Client: The target is a transposase from Paenibacillaceae: MDKQIASLLYGDQEKGYKSHPYTKILMSFPIMSESMACTLIGAIGDIERFSTYLELKKYLGVAAENKISGTSVYKSRQTYEGVRDTRRVLFLMTLLLISPKISENSFRVYYKRLVDRGMAKRKAIGHVCGKIAQVLYSCLKNNELYDPFKHATKMGVFLDGDKVKLKIPANVEDYERQADELANDNL

The starting minibinder is: QSLFPLKTEKDLEILESQIELLEETIEEEEEAIENGEEDDPDAVESLKEFKDMLEYLRDDLKEYLRKNS

The predicted pose of the binder on its target:
């Protein structure tokens, strides 16, 4: 592991550097590496900069917005590169999490529901990417680890490795409403 | 390089599968544009950029696995 990455995430006890407050939270997510976590920390900085998820979403341009304004997005070359790299991290997480070859998870269930309802794959991928960012924001904002069972419960999702029977809403709008509430509430 | 979390042959299988998904998705979007069902001129370009990223990661992972086998 890169010495700079390890120092940022875990600190150095001999030199009195403490671990970053976001490390445990970020490393609790599925498909998260130390390198990816560093990229996210570098781009986001202090999560309190963003009073709402919508502010973070706009800053990162996650919801497939094509417009990058030179005045509204380019605060510096370093900031631009950090946002671009964060988009790549979020997109990579999305693609890996929706793969049928990876352990079942609430993000893949969400993707499948969107596609099964007839949503174009490109749009469904964008929605899942936005959902990952929303859950990240909520966990960081509220200083909470990602809990896959809590997330599954709020989504009305049953995970194969979880023998607990979940109450599943009767219709698609309830699933989407619960997902929006999860993005706006603590996990 | 800094985004390289993948180290196993299982991870390679996942990358190949998702490259195929992006290829299928690109074909769907190209058809949608031809049929007038998609009006976003950058939809396909964005998918191609991400496919290129996955192909780079796949090739990098193949080399990593070859060196460490």

Consultant: Every structure here, and every gain, loss or neutral effect, is computed rather than measured.

Client: Does the binder variant with Q18->L and T25->V leave binding unchanged?

Consultant: No, predicted binding goes up. Both positions lie in the binder's first helix. Q18 hydrogen-bonds to target S99 and the backbone of L95, whereas L18 rests against target L95 and L96, and binder S17 now bonds to S99. V25 lies against target K121 and R122, as the threonine does. Leucine plausibly suits the nonpolar patch, though neither replacement can be credited separately. This becomes the working design.

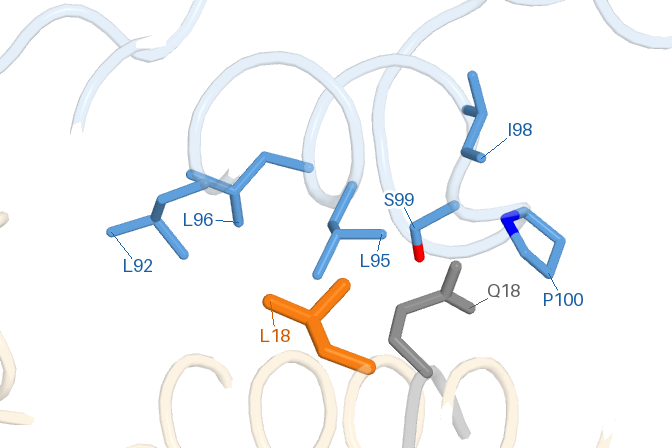
Q18->L, with the old side chain gray, the new one orange, and target residues including L95, L96 and S99 blue. Only one of the repeated predictions is pictured each time, with dashes for its possible hydrogen bonds; the text goes by what most predictions agree on, which may be fewer bonds.

Client: Is A43->H expected to be affinity-enhancing or affinity-reducing?

Consultant: It is expected to be reducing. A43, in the binder's second helix, sits against target R122, while histidine finds no stable partner. Some contacts form elsewhere, but binder L22 leaves target L95 and binder V25 leaves target K121. The ring may be too bulky to settle beside the arginine.

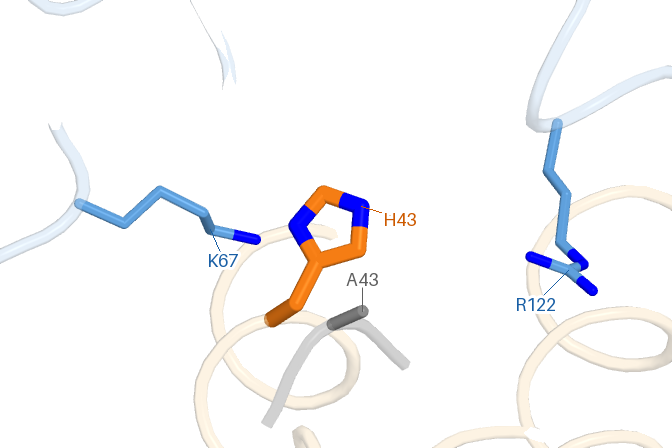
A43->H with target K67 and R122.

Client: Are P5->N and L22->I together harmful or helpful to the complex?

Consultant: Harmful, by prediction. Binder loop position 5 makes no lasting contact either way. In the first helix, L22 nestles against target F91 and L95, but isoleucine only grazes F91. Branching nearer the backbone may shorten its reach, although losing the proline could also contribute.

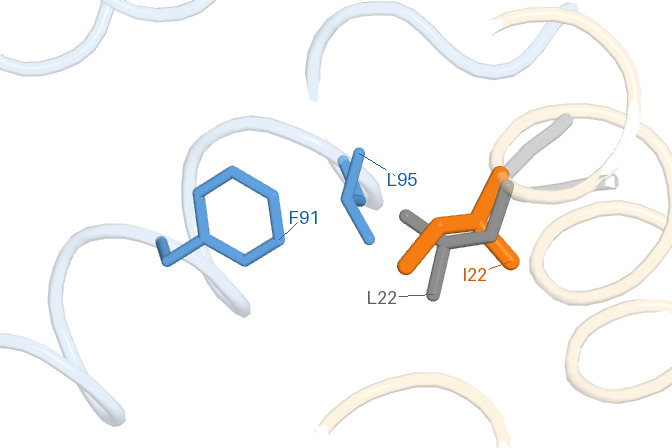
L22->I with target F91 and L95.

Client: If the binder carried F50->K, would its binding get stronger?

Consultant: No, it is predicted to weaken instead. From the second helix, F50 covers target R88, F91, L92 and L95. Lysine keeps only F91, and the binder shifts. A flexible, charged chain is probably a poor substitute for a ring on this largely nonpolar surface, especially beside positive R88.

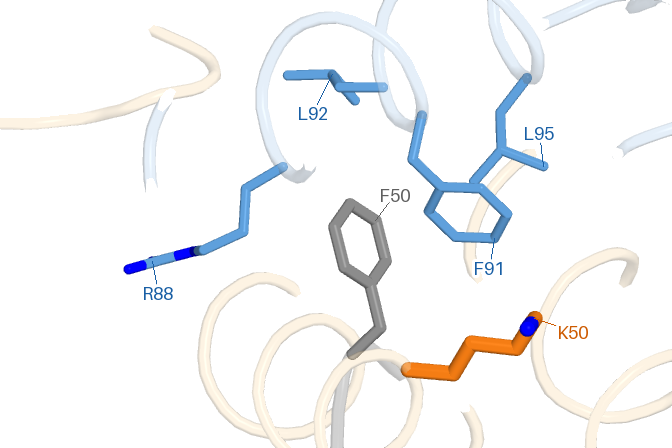
F50->K with target R88, F91, L92 and L95.

Client: True or false: L47->Q would boost the binder's affinity.

Consultant: False; predicted affinity stays about level. L47, in the second helix, leans on target F91 and R122, while glutamine merely brushes target N66. Other contacts are lost too, but salt bridges appear from binder E28 to target R122 and from binder E49 to target R88, which may compensate. The working design keeps leucine.

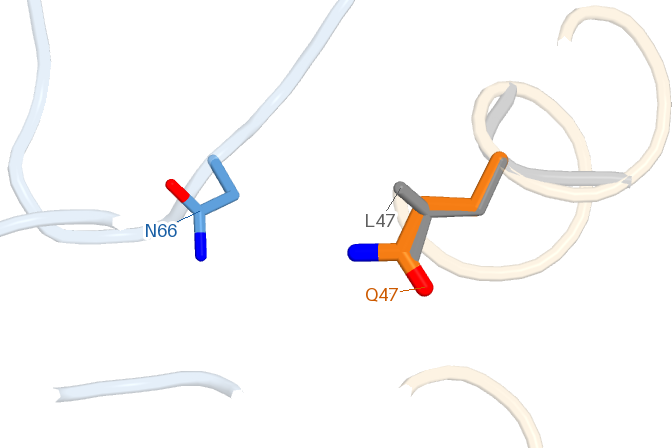
L47->Q with target N66, the old binder overlaid on the new pose.

Client: Does pairing L3->W with E28->D leave binding unchanged?

Consultant: Yes, computed binding is essentially unchanged. In the binder's opening loop, tryptophan keeps the backbone hydrogen bond to target S33 and the contact with L92, and adds target S35, M36, R88 and V89. In the first helix, E28 lies along target A120 and K121 and bonds to the K121 backbone, whereas the shorter aspartate hardly reaches K121. A gain and a loss may be cancelling. Neither replacement is kept.

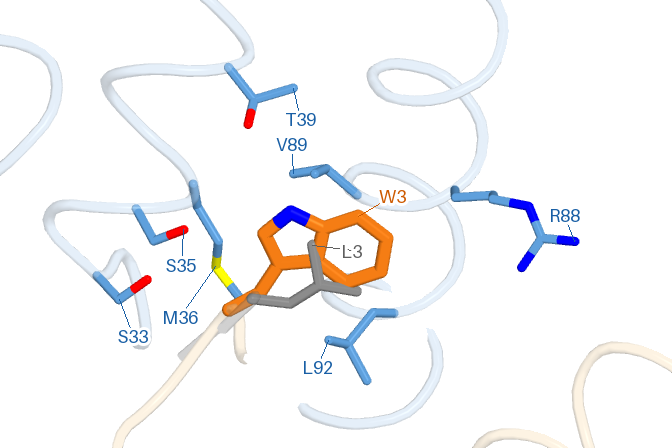
L3->W with target S33, S35, M36, R88, V89 and L92.

Client: Is E49->D expected to enhance affinity or reduce it?

Consultant: It is expected to enhance it. Neither acid at this second-helix position holds a steady contact with the target, and the only addition is distant, with binder S2 meeting target S33. The contacts do not really explain the gain. D49 joins L18 and V25 in the working design.

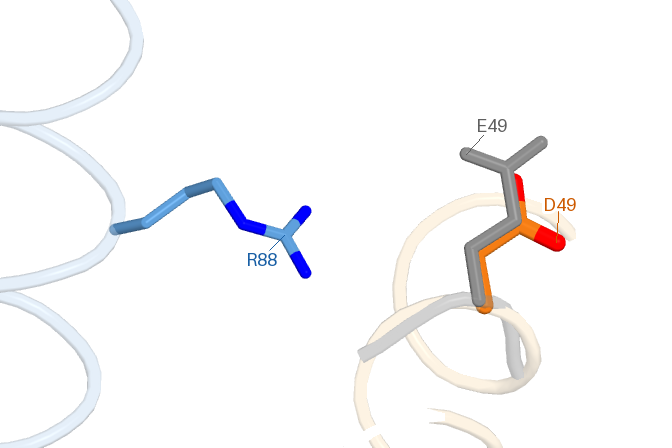
E49->D with target R88.

Client: Is S17->N harmful or helpful to the complex?

Consultant: The prediction is that it is harmful. Both side chains hydrogen-bond from the first helix to target S99, and asparagine also touches target K101. Nothing in those contacts accounts for the decline, which shows that an extra contact need not improve a design.

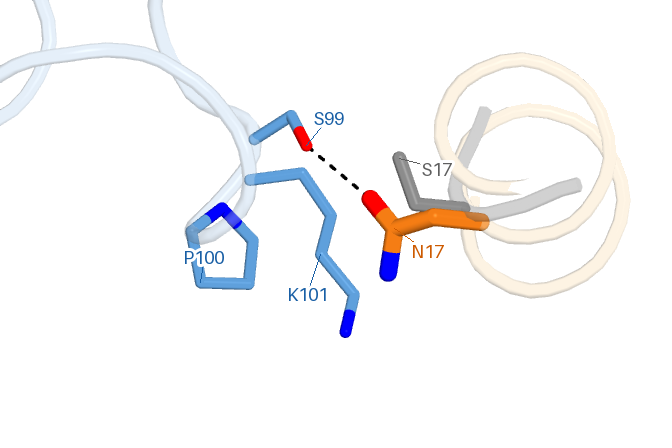
S17->N with target S99, P100 and K101.

Client: If the binder carried K10->D and E45->F, would it bind more strongly?

Consultant: No, modelled binding weakens sharply. K10, in the first helix, lightly touches target K101, and aspartate loses that touch. Position 45, in the second helix, has no stable partner before or after. The binder shifts, and its L3 moves from target L96 to L92. This variant alone cannot tell us which replacement is responsible.

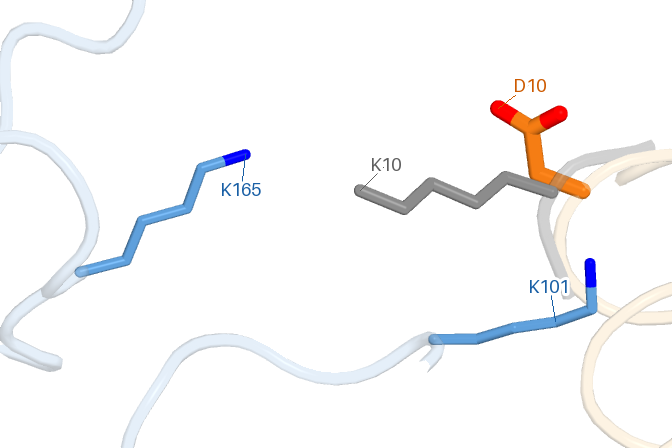
K10->D with target K101 and K165.

Client: True or false: A32->K with E45->F would boost affinity.

Consultant: False; predicted affinity falls a long way. A32, in the first helix, has no regular target contact, and lysine only skims target A120. Binder F45 stays unengaged. The pose changes, separating binder S2 from target S33 and binder I14 from target I102. Added positive charge near target K121 and R122 could be unfavorable, as could a nonpolar ring with no partner.

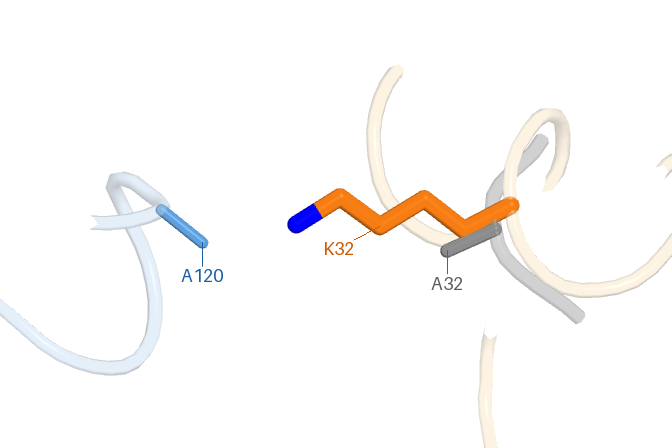
A32->K with target A120.

Client: Does L54->V leave binding unchanged?

Consultant: No, computed binding drops steeply. L54, in the second helix, just reaches target L92 and L95, and valine falls short. The binder moves, and its opening loop loses contacts with target S33 and L96. Such a large effect from so light a contact suggests that leucine also supports the binder's own structure, since valine is smaller and less suited to helices.

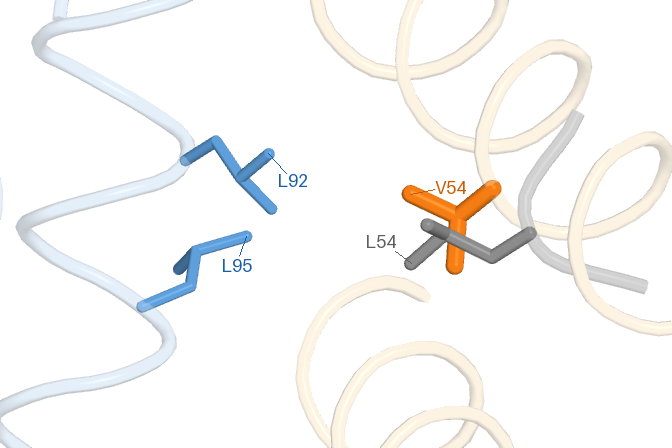
L54->V with target L92 and L95.

Client: Is the combination of L6->W and E45->F expected to be affinity-enhancing or affinity-reducing?

Consultant: Expected to be reducing. In the working design, loop residue L6 has no firm target contact. Tryptophan gains only a glancing one with target L96, and binder F45 gains none. The pose shifts, with binder L3 trading target L96 for S33, V89 and L92, and binder F4 leaving L92. The larger ring may disturb the loop, but its effect cannot be separated from that of F45.

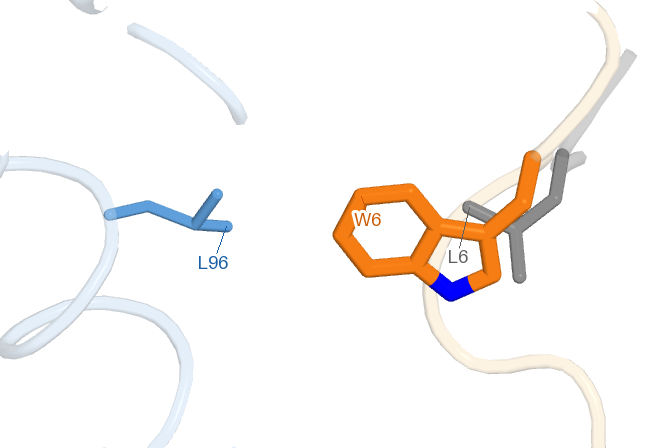
L6->W with target L96.

Client: Is K10->D on its own harmful or helpful?

Consultant: Very harmful, in the prediction. The faint contact with target K101 disappears and the binder repositions. Although binder E13 gains a salt bridge to K101, the opening loop rearranges and loses contacts with target M36 and L96. So this replacement does not need E45->F to cause a large drop. Reversing the charge may upset an already acidic helix, though the contacts leave the cause uncertain.

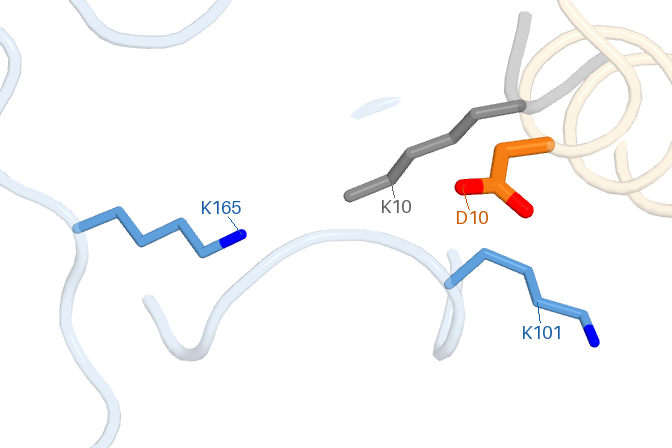
K10->D with target K101 and K165.

Client: If the binder carried A43->V, would its binding get stronger?

Consultant: No, it is predicted to stay about the same. Valine rests on target R122 just as alanine does, though binder F4 loses target M36. Taken with the histidine variant, this suggests that the site accepts small nonpolar side chains without rewarding extra bulk. Alanine stays.

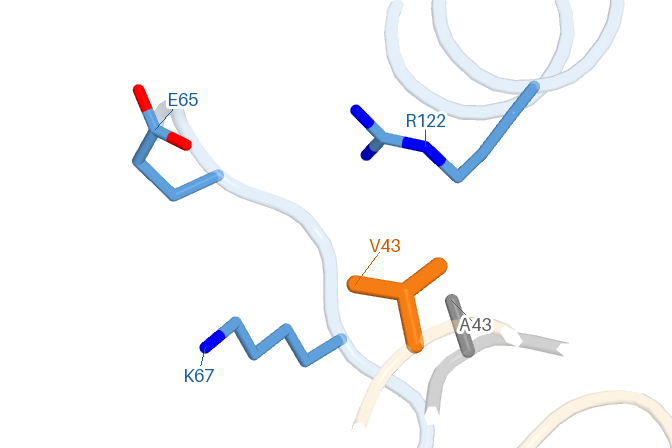
A43->V with target E65, K67 and R122.

Client: True or false: L65->K would raise affinity for the target.

Consultant: False; modelled affinity stays roughly level. Binder position 65, late in the second helix, engages the target with neither side chain, which may be why a charge is tolerated. The pose does shift, with binder L3 moving from target L96 to S35, R88 and V89, so a rearranged loop is not always costly. The replacement is not kept.

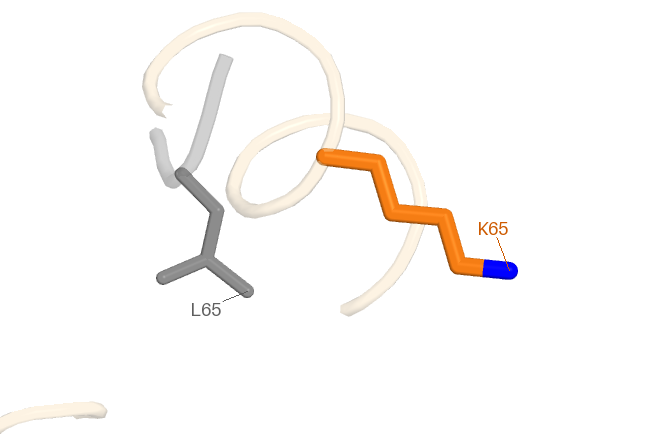
L65->K, with the old binder overlaid on the new pose.

Client: Does combining E45->F with L65->F leave binding unchanged?

Consultant: No, predicted binding goes down greatly. Neither second-helix position holds on to the target before or after, yet the binder shifts and its opening loop loses target S33, M36 and L96. The rings may add nonpolar surface with nothing to bury it against. Every variant containing E45->F fares worse, which makes it suspect, but it never appears alone.

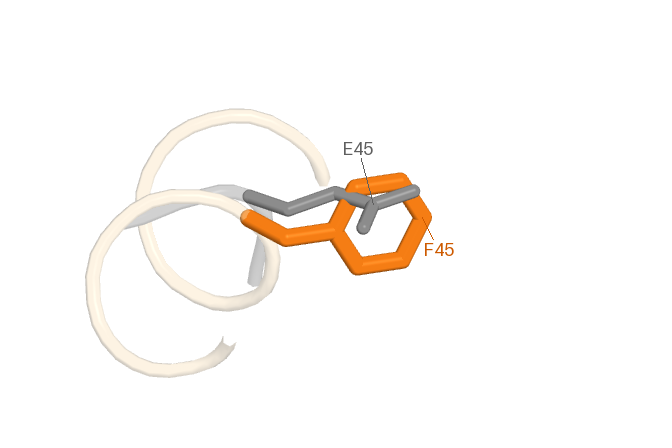
E45->F, with no target residue close enough to be drawn.

Client: Are L3->T and D40->W together harmful or helpful to the complex?

Consultant: They are predicted to be strongly harmful. Binder L3 lies against target L96, while the smaller, polar threonine only brushes target S33 and S35. In the loop between the helices, D40 lightly touches target R122, whereas tryptophan settles against target N66. The pose changes, and binder F4 takes up L96. Either the lost leucine or the bulkier, less acidic connecting loop could be responsible.

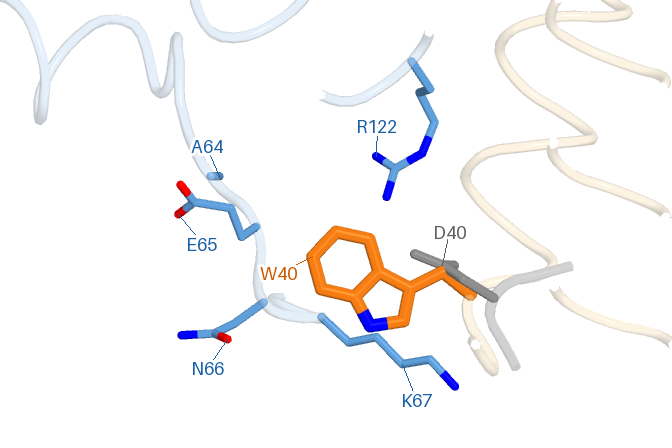
D40->W with target A64, E65, N66, K67 and R122.

Client: Which design comes out best overall?

Consultant: The working design with Q18->L, T25->V and E49->D. It is predicted to bind far better than the start, and its interface is modelled with confidence.

Its sequence is: QSLFPLKTEKDLEILESLIELLEEVIEEEEEAIENGEEDDPDAVESLKDFKDMLEYLRDDLKEYLRKNS

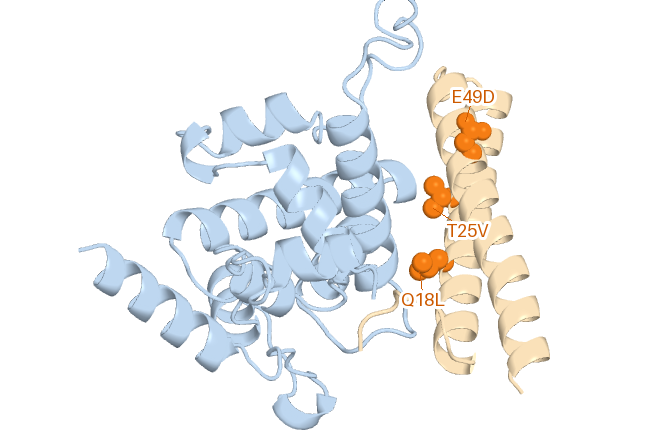
The final complex, with the target pale blue, the binder pale orange, and side chains that differ from the start as orange spheres.

Client: What does this target want from a binder?

Consultant: The predictions favor nonpolar cover over target F91, L92, L95, L96 and I98, supplied by leucines at binder positions 18, 21 and 22 and an aromatic ring at 50. Binder L3, F4 and I14 extend that cover, and the small, polar S17 bonds to target S99.

They also favor acids around the target's positive pair, with binder E24 and the long side chain of E28 at K121, and binder E29 and E38 at R122. Compact side chains at binder positions 25 and 43 fit alongside. Binder position 47 tolerates glutamine as well as leucine. Despite making little or no contact, binder K10, D49 and L54 are preferred to the alternatives tried.

In the binder, the predictions argue against lysine at 50, histidine at 43, asparagine at 17 and, especially, aspartate at 10 or valine at 54. Isoleucine at 22 and aromatic rings at 40 or 45 also look unpromising, although that evidence comes only from paired replacements.